Side-chain substitutions in a nanobody modelled against a PaaI family thioesterase

The site on this PaaI family thioesterase from Alphaproteobacteria consists mostly of beta strands, where charged and polar side chains lie among aromatic and aliphatic ones. A binder has to cover the nonpolar patches while finding partners for the polar groups it shields from water. The binder here is a nanobody (VHH). All structures and binding effects below are computed, and only experiment could confirm them.

Target sequence: MTTDVLADHPEGTLLHTMGHRRTIRFDEETGHVLLEFEAKASQCHSGNIVQGGFVTGWIDSAMAHAIIAKTGGTLIPLSLDIKIAFYAAAHPGIVRAEGWIERLGKRTAFVEGQLTDVDGTIIAKGMSTVRLVPAPDQRP

Starting nanobody: QVQLVESGGGLVRTGGSLRLSCAASGSGVRIALAKWYRQAPGLQREWIATIYGIGETAYASSVEGRFTGSRENEETVYLYLNNLEPEDTAVYYCEVSPPNSFDNYWGQGTQVTVSS

A model of the two together, with the target as the first chain:
Amino acid sequence: MTTDVLADHPEGTLLHTMGHRRTIRFDEETGHVLLEFEAKASQCHSGNIVQGGFVTGWIDSAMAHAIIAKTGGTLIPLSLDIKIAFYAAAHPGIVRAEGWIERLGKRTAFVEGQLTDVDGTIIAKGMSTVRLVPAPDQRP
Amino acid sequence: QVQLVESGGGLVRTGGSLRLSCAASGSGVRIALAKWYRQAPGLQREWIATIYGIGETAYASSVEGRFTGSRENEETVYLYLNNLEPEDTAVYYCEVSPPNSFDNYWGQGTQVTVSS
Repeated sequence: MTTDVLADHPEGTLLHTMGHRRTIRFDEETGHVLLEFEAKASQCHSGNIVQGGFVTGWIDSAMAHAIIAKTGGTLIPLSLDIKIAFYAAAHPGIVRAEGWIERLGKRTAFVEGQLTDVDGTIIAKGMSTVRLVPAPDQRP
Repeated sequence: QVQLVESGGGLVRTGGSLRLSCAASGSGVRIALAKWYRQAPGLQREWIATIYGIGETAYASSVEGRFTGSRENEETVYLYLNNLEPEDTAVYYCEVSPPNSFDNYWGQGTQVTVSS
């Protein structure tokens, strides 16, 4: 495990809410990330199967962080669409969301991602078009 | 149509090594994720390794420490088989997940035979 630039998120943050455990890779040169989350029973419907919205959310997080890694956080991706194909049910336990940049333009980017279980079985794949906007100015 | 080619199999003595490759050459397909499986005669197919798009790897416990997966480039991955034993005799397959596609593809397999 390398330095986890996303570790120790306080309670109430989005990553904490999503169940982030660690950042396996966060490649700032290419904009390619691999994030690890814990899927919890509280995210499941009656069949001990994680609701698709959480699956989508994990992949969306990885895709967004690909942009953050590439731009050093100077640009914020605003999703214009998210398309997801579901291959297998997700269950409580460890899942890994990979996100990468397929094409980076000046005002838009095309990002892709996938969610796998611990052995790499594909749970879902995602694609998204994002609008790139400057990050908010931070003032004292 | 996507054409995946596994290669590098063969006959090797116990303790030997081989390098398997999985390539989508000639089709322009890139690899976002690759998985290696093996199947011995009369047995079910067994997952043995995953190679993520960023190059990170994961292994089944039966091969961890002996097998190493790697990415050569966007179209080719390798599986290094070290300290081979007769129990490793199987047909080895790769499954490839390309980017910007919801399809998955399999190769035809490459035979690995480990003799005493």

Residues are numbered sequentially along each chain, without an antibody numbering scheme. In the starting model, CDR1 touches the target's W100, E102 and Q114, CDR2 lies over its R25, H32, L34 and E98, and CDR3 runs past its K125 to A85, Y87 and M127. The nanobody's K35, W47 and T50 meet the target loop from D119 to T121. Each round makes one substitution in the working design, the best nanobody so far, and is compared with it.

Round 1 tests N100G in CDR3, and predicted affinity falls. The nanobody's N100 forms a backbone hydrogen bond to the target's E112, whereas the glycine variant cannot be placed reliably on the target. Glycine retains the backbone groups needed for that bond, so the cost may come from added loop flexibility.

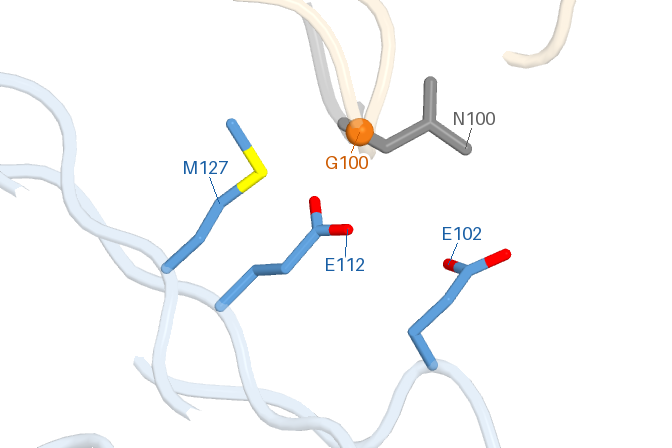
N100G beside target residues E102, E112 and M127, with the old side chain in gray, the new one in orange and the target's residues in blue. Each close-up shows one of several predicted models, with close polar atoms joined by dashes; only those that persist from model to model count as bonds in the text.

In round 2, N100S gives a predicted gain. The serine only grazes the target's E112 and M127, and the backbone bond made by asparagine is gone. Nearby, the target's K125 acquires a hydrogen bond with the backbone of the nanobody's P98 and loses the one with D103. A small side chain may let the loop settle differently without making it as loose as glycine does. S100 enters the working design.

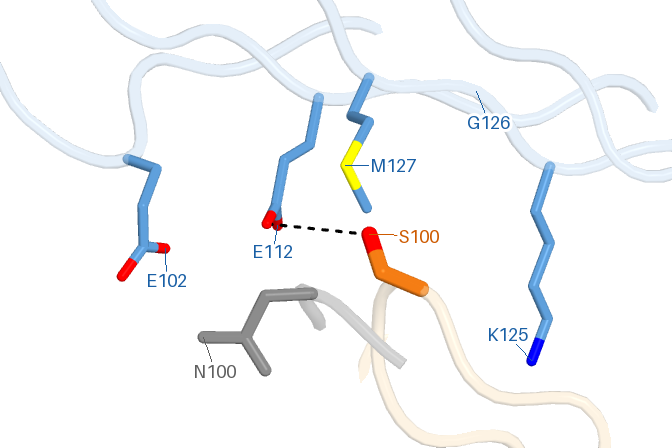
N100S with target residues E102, E112, K125, G126 and M127.

Round 3, P98L in CDR3, brings a large predicted loss. The proline's backbone hydrogen bonds to the target's K125, but with leucine the model finds no dependable binding arrangement. Leucine removes the ring that restrains the backbone and adds a longer side chain, and either change could unsettle the loop.

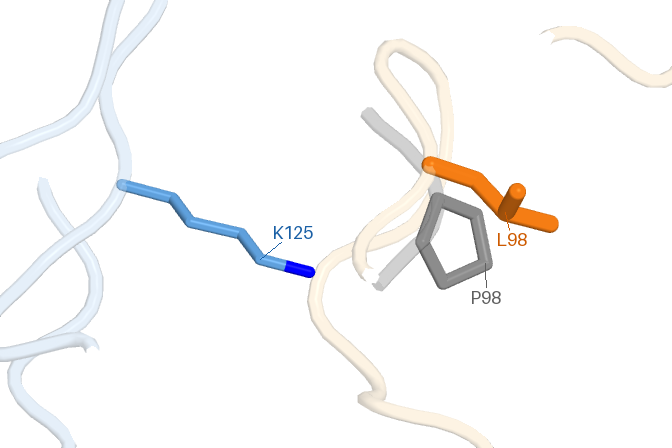
P98L next to the target's K125.

With R30K in CDR1, the round 4 variant scores below the working design. Arginine forms a salt bridge with the target's E102, while lysine holds no lasting contact. Other contacts shift both ways: the nanobody's Y52 gains a hydrogen bond to the target's T116, for example, and K35 loses its bond to the target's T121. Since the charge is unchanged, the reach and broad hydrogen-bonding group of arginine probably matter here.

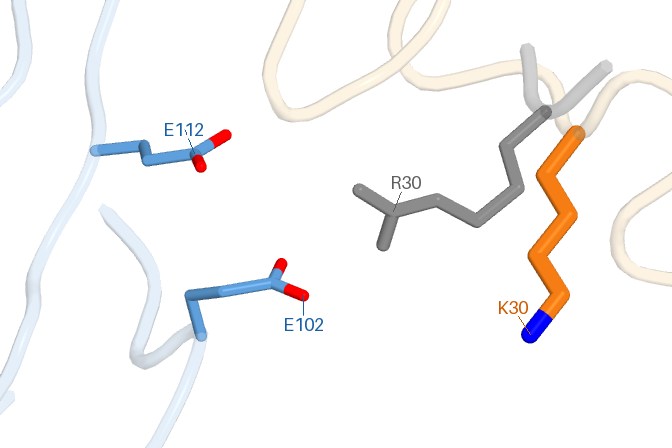
R30K with target residues E102 and E112.

Predicted affinity falls sharply with K35N in round 5. This CDR1 lysine rests against the target's G120 and hydrogen bonds to T121, and the asparagine variant has no well-defined position on the target. Asparagine is shorter and neutral, so it may be unable to reach a loop whose carbonyl and hydroxyl groups suit a lysine amine.

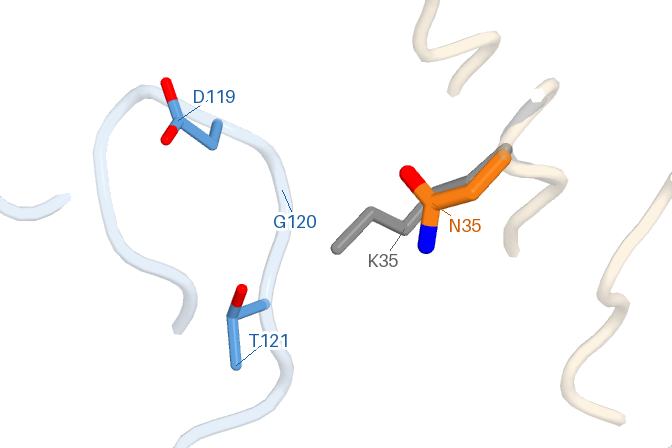
K35N, laid onto the earlier design's pose, with target residues D119, G120 and T121.

Round 6 introduces P98E, which scores far below the working design. No trustworthy complex emerges to compare with proline's backbone bond to the target's K125. An acid near a lysine might seem attractive, but the existing contact uses the main chain, and glutamate shares leucine's greater length and lack of a ring.

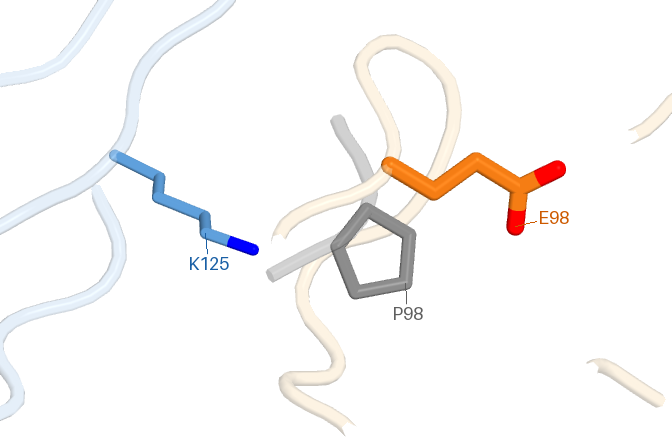
P98E next to the target's K125.

L33W in round 7 produces a large predicted loss. The CDR1 leucine sits against the target's Q114, and with tryptophan the placement of the nanobody becomes uncertain. The indole ring is plausibly too bulky for this space.

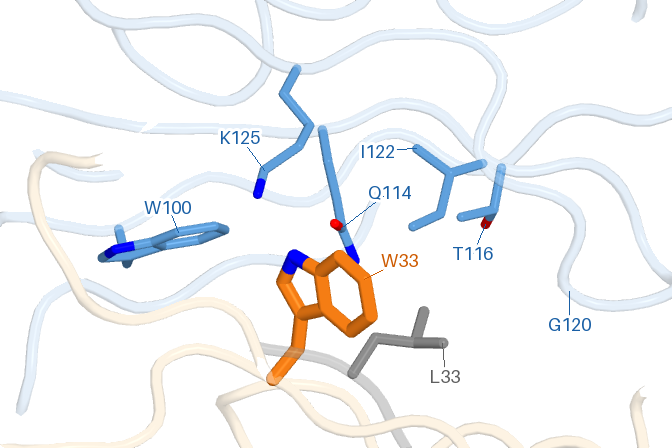
L33W among target residues W100, Q114, T116, G120, I122 and K125.

In round 8, I54T in CDR2 lowers predicted affinity steeply. Isoleucine lies against the target's R25 and H32 while its backbone hydrogen bonds to the target's E98. The threonine variant yields no reliable complex. Threonine keeps the branch at the beta carbon but is smaller and polar, which suggests that nonpolar contact with those target side chains is important.

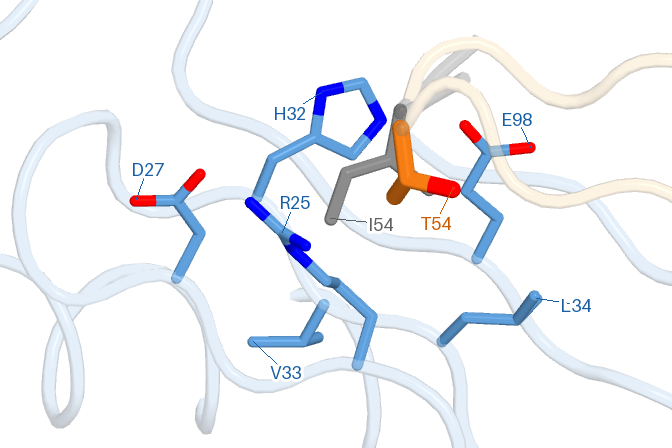
I54T with target residues R25, D27, H32, V33, L34 and E98.

Round 9 tries I54N, and the predicted loss is again large. The model cannot settle on a bound position, leaving no evidence that the amide replaces isoleucine's contacts with the target's R25 and H32. Asparagine is fairly close to isoleucine in size, so polarity or shape is the likely problem.

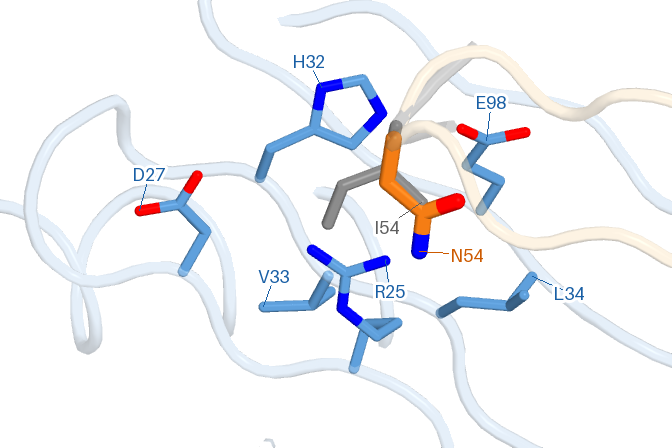
I54N, laid onto the earlier design's pose, with target residues R25, D27, H32, V33, L34 and E98.

The round 10 variant, I54Y, scores well below the working design. Tyrosine could in principle stack with arginine or histidine, yet no credible arrangement replaces the one isoleucine makes with the target's R25 and H32. Taken with threonine and asparagine, this points to a need for a compact aliphatic side chain.

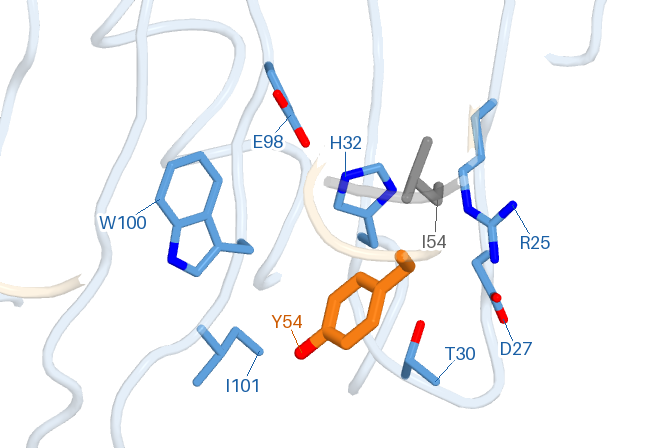
I54Y with target residues R25, D27, T30, H32, E98, W100 and I101.

S97D in round 11 causes a large fall in predicted affinity. The CDR3 serine hydrogen bonds to the target's K125, and the aspartate variant cannot be docked with any certainty. Although its charge complements lysine, a carboxylate is larger than a hydroxyl and costlier to remove from water, which may outweigh the attraction.

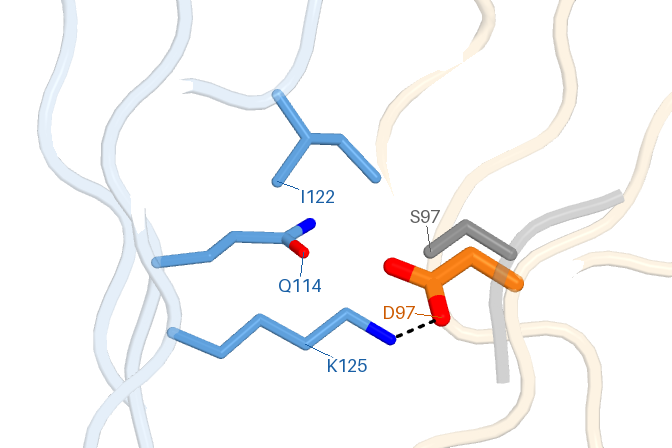
S97D with target residues Q114, I122 and K125.

Round 12, P99R in CDR3, brings a large predicted gain. Proline contacts the target's W100. Arginine keeps that contact, extends to the target's E102 and forms a salt bridge with it. Its long chain and charged tip suit a place where an aromatic ring lies near an acid, which probably explains much of the gain.

The surrounding interface also adjusts. The nanobody's L33 reaches the target's I122, S100 gains a backbone bond to the target's E112, and K35 trades its bond to the target's T121 for one to the G120 backbone. The nanobody's T50 and F102 lose a hydrogen bond to the target's D119 and side-chain contact with its Y87, respectively. The working design now carries R99 and S100.

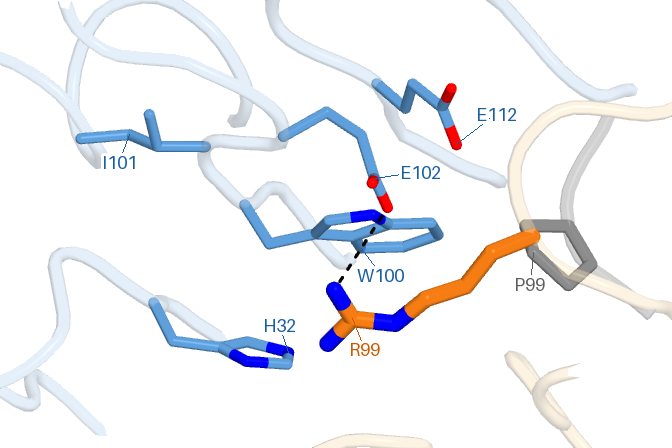
P99R with target residues H32, W100, I101, E102 and E112.

With G53K in round 13, predicted affinity falls. The CDR2 glycine makes a backbone hydrogen bond to the target's E98, which lysine preserves while adding contact with the target's H32 and W100. However, the nanobody's R30 loses its salt bridge, R99 leaves the target's W100, and K35 loses its bond to the target's G120. The new side chain seems to intrude on a surface that R99 already uses.

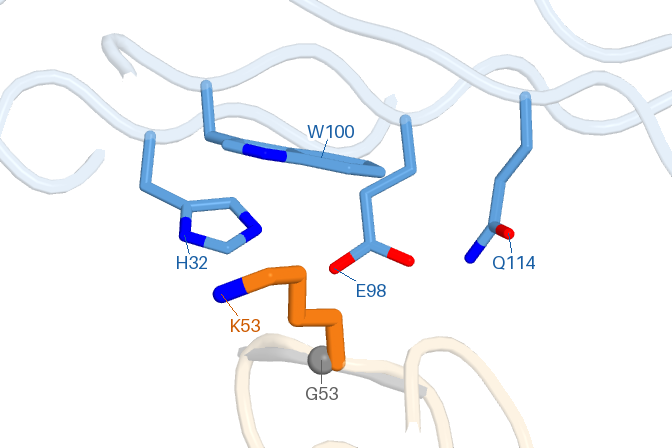
G53K with target residues H32, E98, W100 and Q114.

Round 14 makes L33T, for a predicted loss. Leucine now contacts the target's Q114 and I122, whereas threonine only brushes its E98 and Q114. Backbone-mediated bonds from the nanobody's A32 to the target's Q114 and from W47 to the target's D119 disappear, as does the contact of R99 with the target's W100. Given the tryptophan result, position 33 appears to need a medium-sized hydrophobic residue.

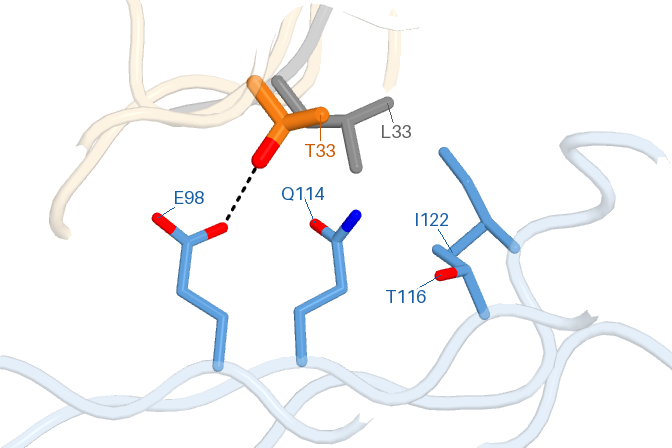
L33T with target residues E98, Q114, T116 and I122.

R99F scores below the working design in round 15. Phenylalanine lies against the target's H32 and W100 but cannot keep arginine's salt bridge to the target's E102. The nanobody's S100 picks up a hydrogen bond to that glutamate, while A32 loses its bond to the target's Q114. Like proline, phenylalanine covers the tryptophan without pairing with the acid, supporting the inference that the salt bridge matters.

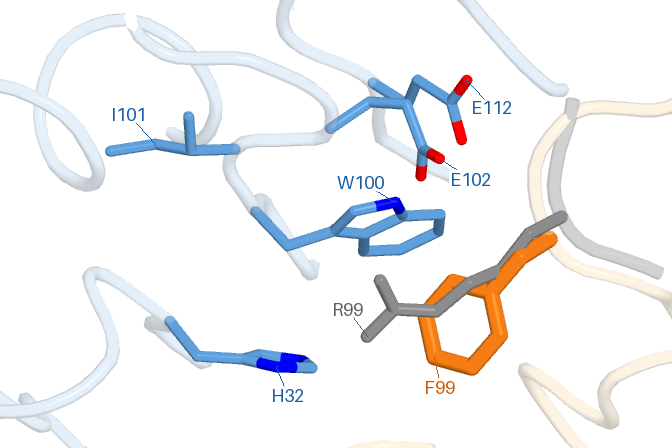
R99F with target residues H32, W100, I101, E102 and E112.

In round 16, P98V raises predicted affinity. Valine keeps proline's backbone bond to the target's K125. The nanobody's D103 regains its own backbone bond to that lysine, S97 exchanges its hydrogen bond to it for a packing contact, and N104 comes against the target's Y87. Short, beta-branched valine favors an extended backbone and may fit where leucine and glutamate do not. Those were tested before R99 was present, however, so the neighboring residue could also account for the difference. V98 is kept.

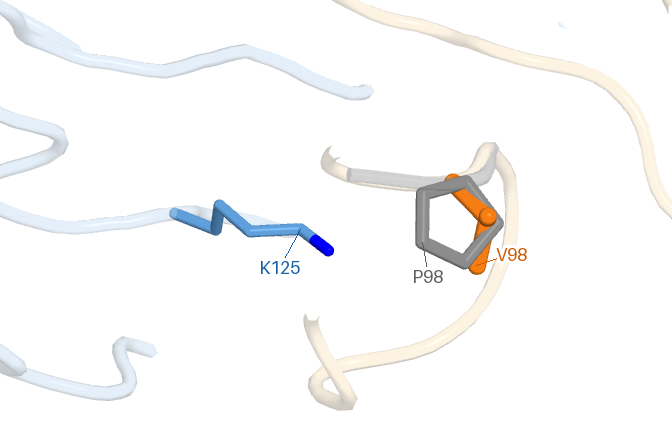
P98V next to the target's K125.

The best design overall combines P98V, P99R and N100S, all in CDR3. It scores far above the starting nanobody, and its interface is modelled with confidence.

Final nanobody: QVQLVESGGGLVRTGGSLRLSCAASGSGVRIALAKWYRQAPGLQREWIATIYGIGETAYASSVEGRFTGSRENEETVYLYLNNLEPEDTAVYYCEVSVRSSFDNYWGQGTQVTVSS

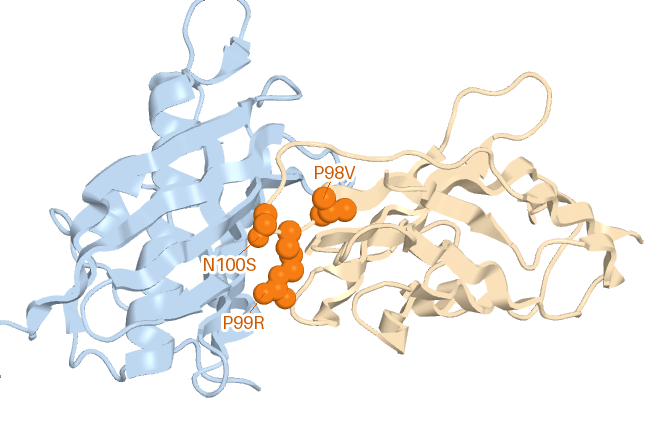
The final complex, with the target in pale blue, the nanobody in pale orange and the side chains that differ from the start as orange spheres.

Against this target, the predictions favor arginines at nanobody positions 30 and 99, both paired with the target's E102, with R99 also covering the target's W100. They favor medium-sized aliphatic residues at 33, against the target's Q114 and I122, and at 54, against its R25 and H32. Lysine at 35 suits the target's G120 loop, and glycine at 53 leaves room for its neighbors. In CDR3, serines at 97 and 100 and, alongside R99, valine at 98 accompany a run of backbone bonds to the target's K125. The nanobody's Y52, E56 and F102 also contribute contacts, though none is tested by substitution.

The predictions disfavor shortening the basic side chains at 30 and 35, removing the charge at 99, and placing polar or large aromatic residues at 33 or 54. They also argue against lysine at 53, glycine at 100, leucine at 98, and acids at 97 or 98, however close the target's K125 lies.